User: The target is the SCP2 domain-containing protein from Wenzhouxiangella marina.

Target sequence: MPSHFHPDKIRDINATVRYVITGQGVWNITVSGGRVIVDQSDRPADATITMSAEDFMGLQSGTLNPMTAFMAGRVAIQGDLDTVLRFQSVFGQ

Starting nanobody, numbered sequentially: QVQLVESGGGLVQAGGSLRLSCAVSGRTSSISLIGWFRQAPGKEREFVAGIFLLNDSTYVADSAKGRFTISRDNAKNSVYLQMDSLKPEDTALYYCAAMRSRGYYGRNPEKIFSYWGQGTQVTVSS

The two are predicted to dock like this:
Amino acid sequence: MPSHFHPDKIRDINATVRYVITGQGVWNITVSGGRVIVDQSDRPADATITMSAEDFMGLQSGTLNPMTAFMAGRVAIQGDLDTVLRFQSVFGQ
Amino acid sequence: QVQLVESGGGLVQAGGSLRLSCAVSGRTSSISLIGWFRQAPGKEREFVAGIFLLNDSTYVADSAKGRFTISRDNAKNSVYLQMDSLKPEDTALYYCAAMRSRGYYGRNPEKIFSYWGQGTQVTVSS
Repeated sequence: MPSHFHPDKIRDINATVRYVITGQGVWNITVSGGRVIVDQSDRPADATITMSAEDFMGLQSGTLNPMTAFMAGRVAIQGDLDTVLRFQSVFGQ
Repeated sequence: QVQLVESGGGLVQAGGSLRLSCAVSGRTSSISLIGWFRQAPGKEREFVAGIFLLNDSTYVADSAKGRFTISRDNAKNSVYLQMDSLKPEDTALYYCAAMRSRGYYGRNPEKIFSYWGQGTQVTVSS
């Protein structure tokens, strides 16, 4: 999931985003106190992102632009969109 | 609760330029994305460009890439659509729209834009 982790960008983030990767599984990524925790528990999240495994790989590799994917309806987001954007800036290239 | 007012439309010759403005007022803290849509007579409304207010990330639809630029001025609470190299097929009613920062954003995100301006007409003559 986090291919390019940027510690200096996460100090002000306190949130959980749930990633539902169709056919692969469900992961929670929690950023709190400058730390990143990954788990698969059934707990509340500030946002849930649902996408295909192919689209997830494209986002990870940088071959799929996050804004393009969102506006084309390739990802579904429930909850706090700004939190999703903050996570993208931390875990992107 | 959020108000959007477009301006800057008009008549322009093909190849020309025009800048649209969207003045945003009200409870703007609840807004995550401001975008421009357009609708030509007899056609469906289409997304043109958008800007995320958190980080100024932008998207321009394929039909307008290389010709249109979206930007904003935080001091004036305004979002701009700079349109260059205009073509007759760009003729349409242009709308500014805003998306809430919390909600469900499914397979058709343009249907979840909660706030809309009344539109400004752009007419490109050949």

All structures and effects on binding here are computed predictions, not measurements.

The first candidate is S32K+S101T. S32 in CDR1 hydrogen-bonds to target D82, and S101 in CDR3 pairs backbones with target L81. How does it fare?

Expert: It scores below the starting design, which remains the reference. No reliable binding pose emerges. Long lysine or branched threonine may crowd this spot, but the swaps cannot be judged separately.

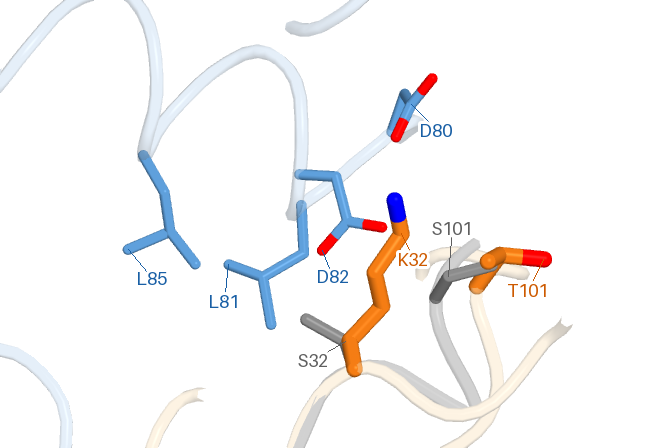
S32K+S101T overlaid on the earlier pose near target D80, L81, D82 and L85, with old side chains gray, new ones orange and target residues blue. The close-ups each come from a single predicted structure, whose polar contacts are dashed; the discussion ignores those that don't recur across predictions.

User: What about G103A+Y105F in CDR3? Their backbones hydrogen-bond to target G79 and I77 respectively, and Y105 rests against target F70, I77 and L81.

Expert: The pair is predicted to be deleterious, and its placement is uncertain. The backbone pairing may need glycine's flexibility, or the tyrosine hydroxyl may matter.

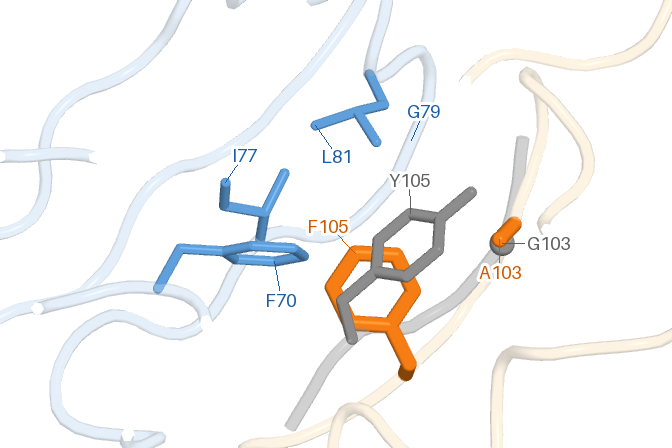
G103A+Y105F beside target F70, I77, G79 and L81.

User: And P109F? This CDR3 proline touches target M71.

Expert: It scores far above the reference and replaces it. F109 reaches both F70 and M71 on the target, probably because a large aromatic ring covers this hydrophobic helix surface better. Binder G103 gains a backbone hydrogen bond to target Q78, while binder F52 loses contact with F70.

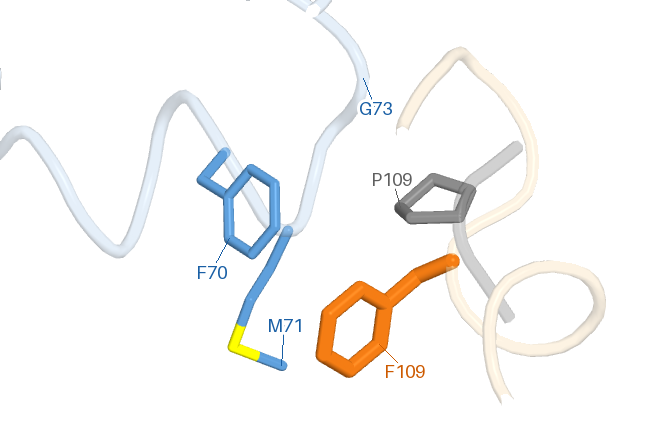
P109F beside target F70, M71 and G73.

User: Next is Y104H+G106V. Y104 now lies against target A76 and Q78, while G106 grazes target G73.

Expert: This is predicted to be strongly deleterious. H104 hydrogen-bonds to Q78 but leaves A76, which V106 only brushes. Despite new contacts elsewhere, binder G103 loses its bond to Q78, and binder L54 and M99 lose target D82 and L81 respectively. Replacing glycine with branched valine may distort the loop, though histidine could contribute.

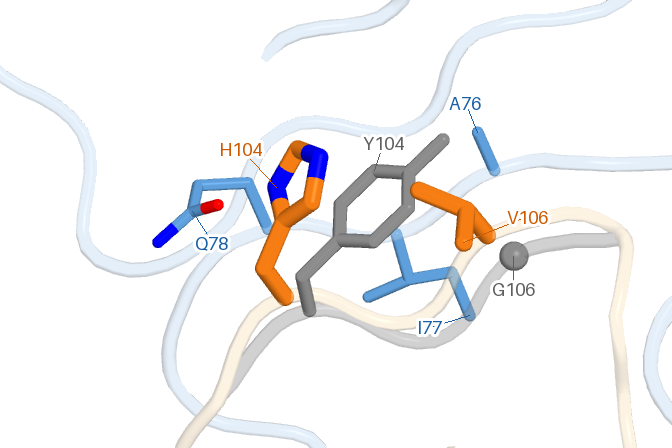
Y104H+G106V beside target A76, I77 and Q78.

User: How about Y105E+G106N? That replaces the ring against target F70, I77 and L81, and the glycine near target G73.

Expert: The candidate falls far below the reference, with no dependable pose. A charged glutamate likely suits that hydrophobic patch poorly, and losing the glycine may add strain.

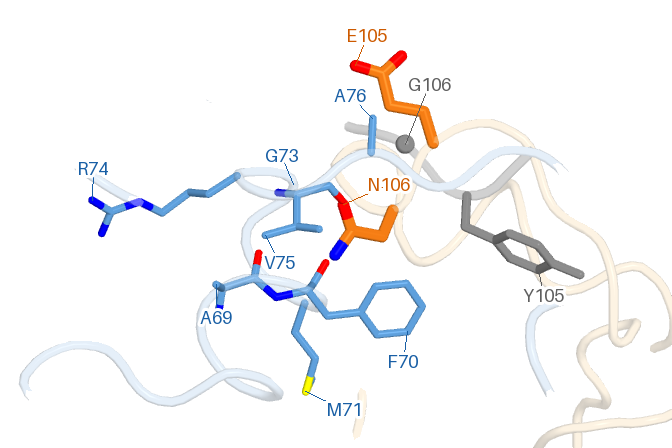
Y105E+G106N overlaid on the earlier pose near target F70, M71, G73 and A76.

User: What of S32T+R107G? S32 touches target L81 and bonds to D82, while R107 now only skims target G73.

Expert: The combination is predicted to be beneficial and becomes the reference, retaining F109. T32 keeps both interactions, G107 still skims G73, and binder M99 loses target L81. These contacts do not explain the gain or show which swap supplies it.

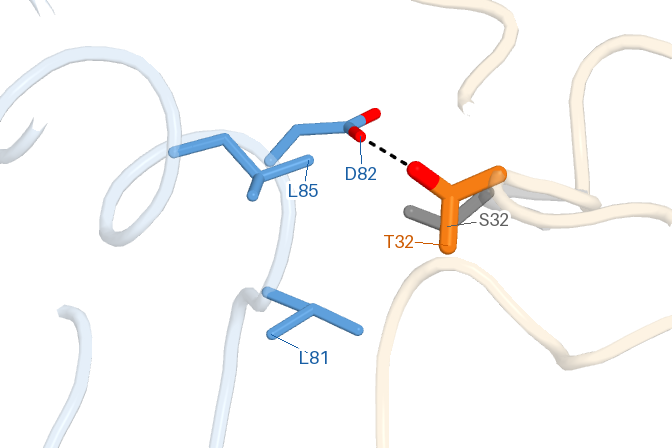
S32T beside target L81, D82 and L85.

User: And S101F, at the serine whose backbone bonds to target L81?

Expert: It scores far below the reference and yields no trustworthy pose. A bulky, nonpolar ring probably fits badly where the backbones meet, near the target's acidic D80 and D82.

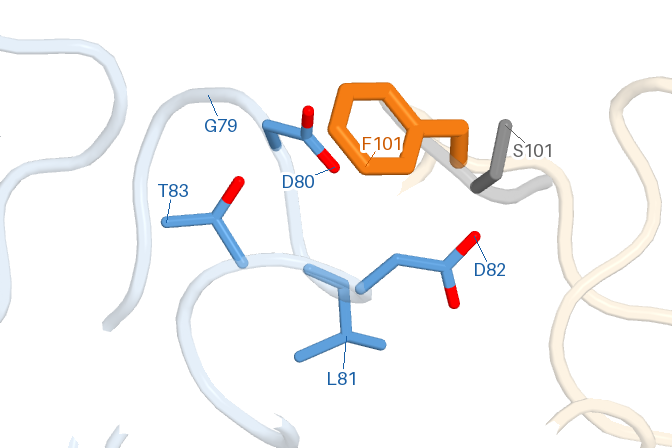
S101F overlaid on the earlier pose near target D80, L81 and D82.

User: What does M99L do? This CDR3 methionine contacts target F70.

Expert: The swap is predicted to be neutral, so M99 stays. Leucine touches both F70 and L81 on the target, suggesting that either medium-sized hydrophobic side chain serves.

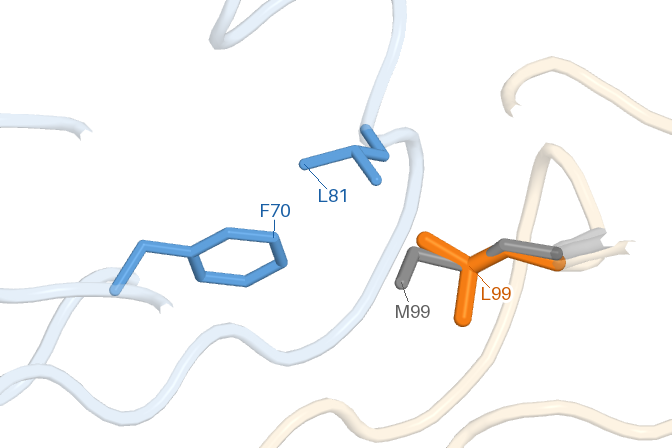
M99L beside target F70 and L81.

User: Consider T32A+F109I. T32 touches target L81 and bonds to D82, while F109 covers target F70 and M71.

Expert: This one scores below the reference. A32 keeps L81 but has no hydroxyl for D82, and I109 reaches only M71. Either loss could account for the drop.

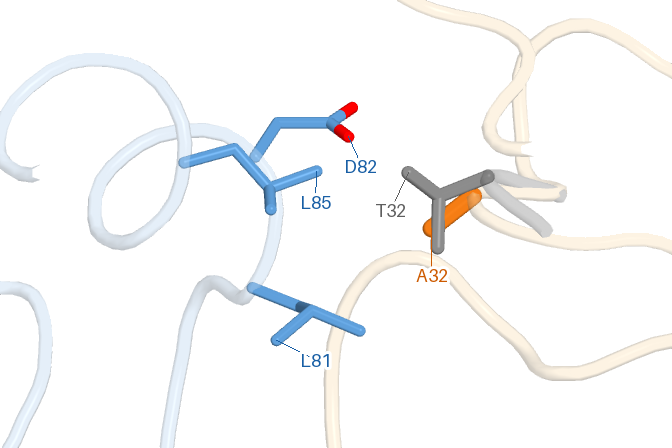
T32A beside target L81, D82 and L85.

User: What if F109P restores proline in place of the ring on target F70 and M71?

Expert: The predicted effect is strongly deleterious. P109 touches only M71, and a new contact between binder F113 and M71 does not compensate. This supports the idea that the ring's reach to F70 matters.

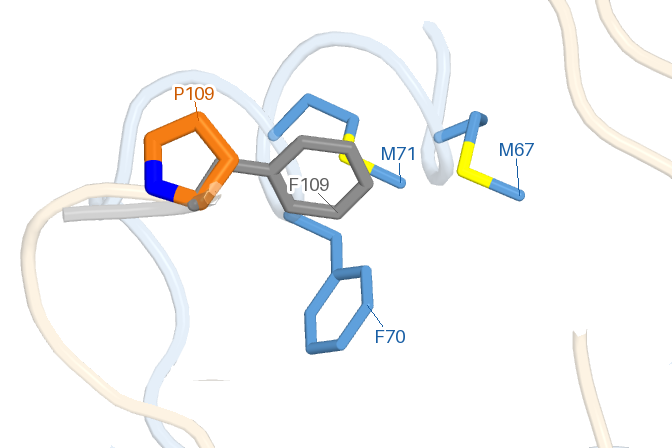
F109P beside target M67, F70 and M71.

User: Next is Y59S+Y105V. Y59 in CDR2 lies against target M67 and M71, and Y105 against target F70, I77 and L81.

Expert: It lands far below the reference, without a convincing pose. Both side chains shrink, plausibly leaving too much hydrophobic target surface uncovered.

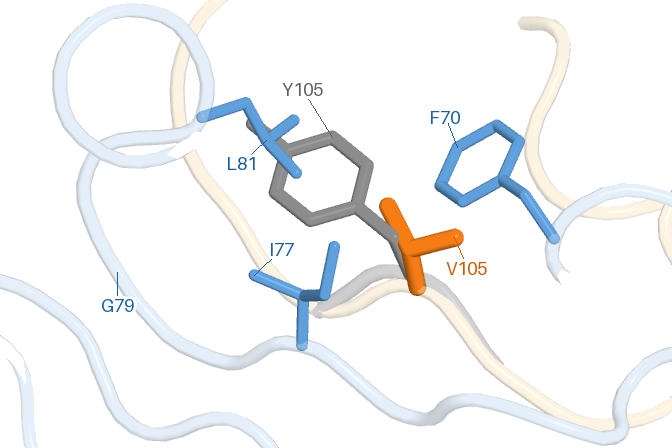
Y105V beside target F70, I77, G79 and L81.

User: And T32S+F109P? T32 contacts target L81 and D82, and F109 contacts target F70 and M71.

Expert: Together they are predicted to be deleterious. S32 preserves threonine's interactions, but P109 again misses F70. Binder M99 gains target L81, while binder Y59 loses M71. The drop is smaller than with F109P alone, so the missing ring is the likely cause, and serine seems adequate at 32.

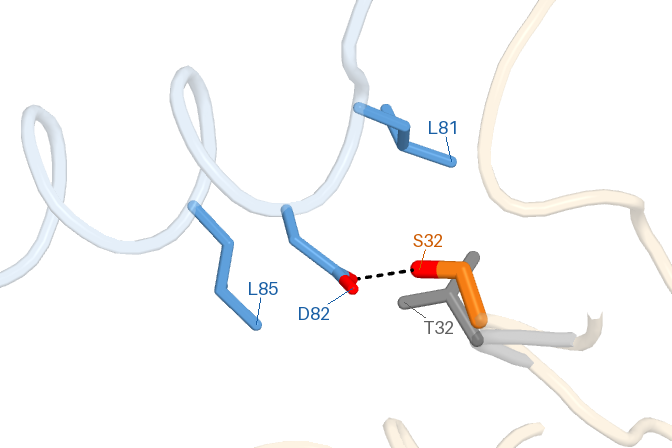
T32S beside target L81, D82 and L85.

User: How does S101M+Y104K fare? S101 pairs backbones with target L81, and Y104 rests on target A76 and Q78.

Expert: It scores far below the reference, and the binder cannot be placed with confidence. As with phenylalanine, a large nonpolar side chain may be unsuitable at 101, although the lysine could also be responsible.

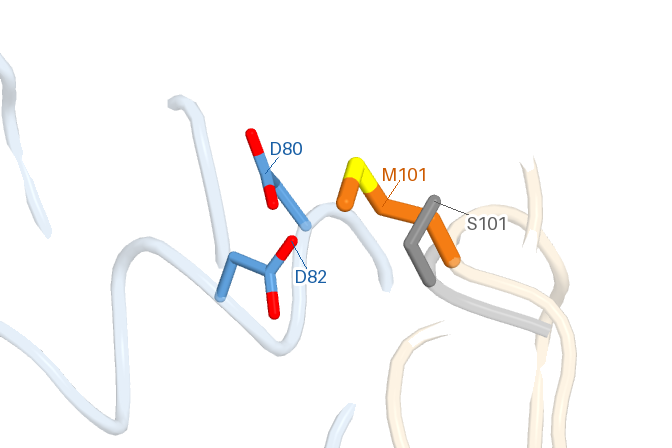
S101M overlaid on the earlier pose near target D80 and D82.

User: What about Y59T alone, replacing the ring against target M67 and M71?

Expert: The prediction is neutral, and Y59 stays. T59 keeps M67 and gives up M71, so this ring appears dispensable. That points toward Y105V as the trouble in Y59S+Y105V, though serine is not threonine.

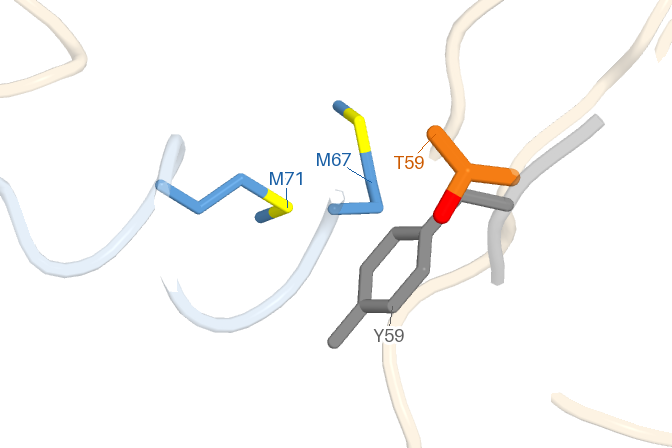
Y59T beside target M67 and M71.

User: Now F52N+L54F, both in CDR2. F52 touches target M67 and L85, and L54 touches target D82 and R86.

Expert: These swaps are predicted to be strongly deleterious, leaving the pose unresolved. Polar asparagine may be a poor partner for M67 and L85, or the new ring at 54 may crowd the target helix.

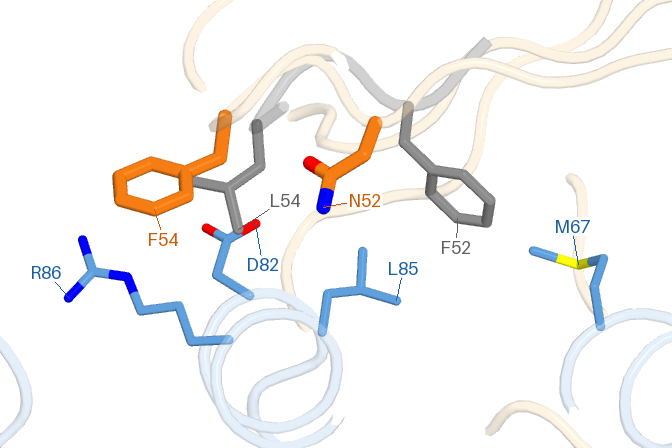
F52N+L54F beside target M67, D82, L85 and R86.

User: And S101N+I112M? S101 has its backbone bond to target L81, and I112 in CDR3 touches target F70.

Expert: This candidate scores above the reference and takes its place. N101 keeps the backbone bond and adds a hydrogen bond to target D82, while M112 maintains contact with F70. A compact amide plausibly suits this acidic spot better than a large nonpolar group, but the methionine may share the credit.

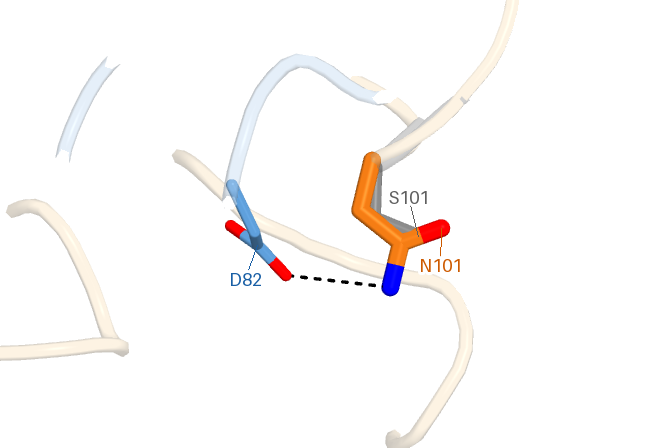
S101N beside target D82.

User: What about F52W+Y104T? F52 contacts target M67 and L85, and Y104 contacts target A76 and Q78.

Expert: It scores about level with the reference, so neither swap is kept. W52 adds target F70 and L81 to its contacts, while T104 trades the ring's packing for a hydrogen bond to Q78. Both may be harmless, or a gain may cancel a loss.

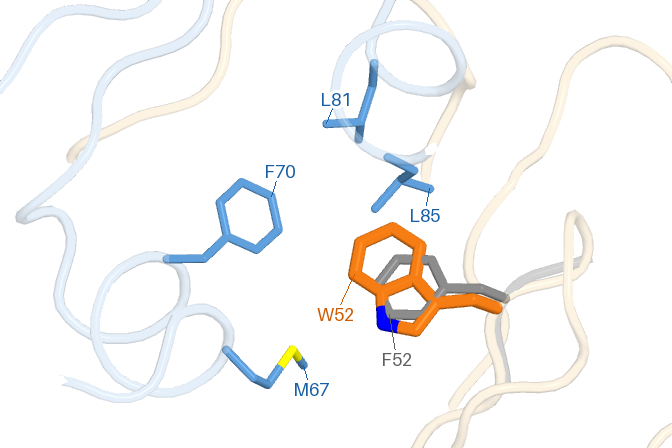
F52W beside target M67, F70, L81 and L85.

User: Which design comes out best, and what does this target want?

Expert: The best carries S32T+S101N+R107G+P109F+I112M. It scores far above the start and has a confidently predicted interface.

Its sequence is: QVQLVESGGGLVQAGGSLRLSCAVSGRTSSITLIGWFRQAPGKEREFVAGIFLLNDSTYVADSAKGRFTISRDNAKNSVYLQMDSLKPEDTALYYCAAMRNRGYYGGNFEKMFSYWGQGTQVTVSS

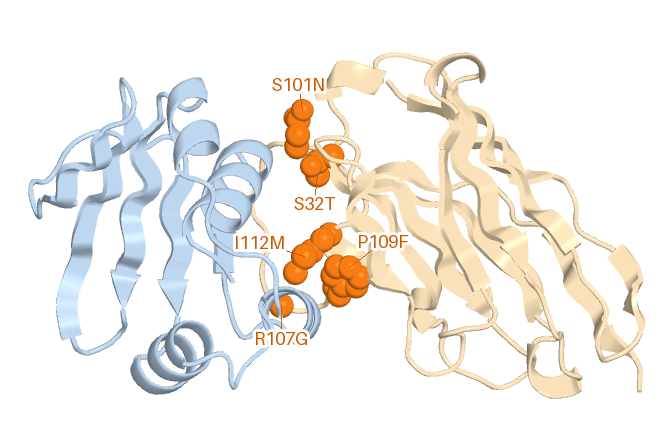
The whole final complex, with the target pale blue, the binder pale orange and side chains that differ from the start as orange spheres.

The predictions favor hydrophobic cover over target M67, F70, M71, L81 and L85. The clearest evidence is for phenylalanine at binder 109, spanning F70 and M71. Around it, they support tyrosine at 105, an aromatic at 52, methionine or leucine at 99, and methionine at 112, although the evidence for 52, 105 and 112 comes only from paired swaps. Binder F47 and L54 also contribute contacts, while position 59 tolerates threonine.

They also favor preserving the backbone hydrogen bonds from binder 101, 103 and 105 to target L81, G79 and I77. Beside target D82, compact hydrogen-bond donors appear suitable: threonine or serine at binder 32, and asparagine or serine at 101.

The predictions argue against large nonpolar side chains at 101 and against giving up the ring at 109. More tentatively, since those swaps come in pairs, they discourage lysine at 32, threonine at 101, asparagine at 52, and replacing G103, Y105 or G106.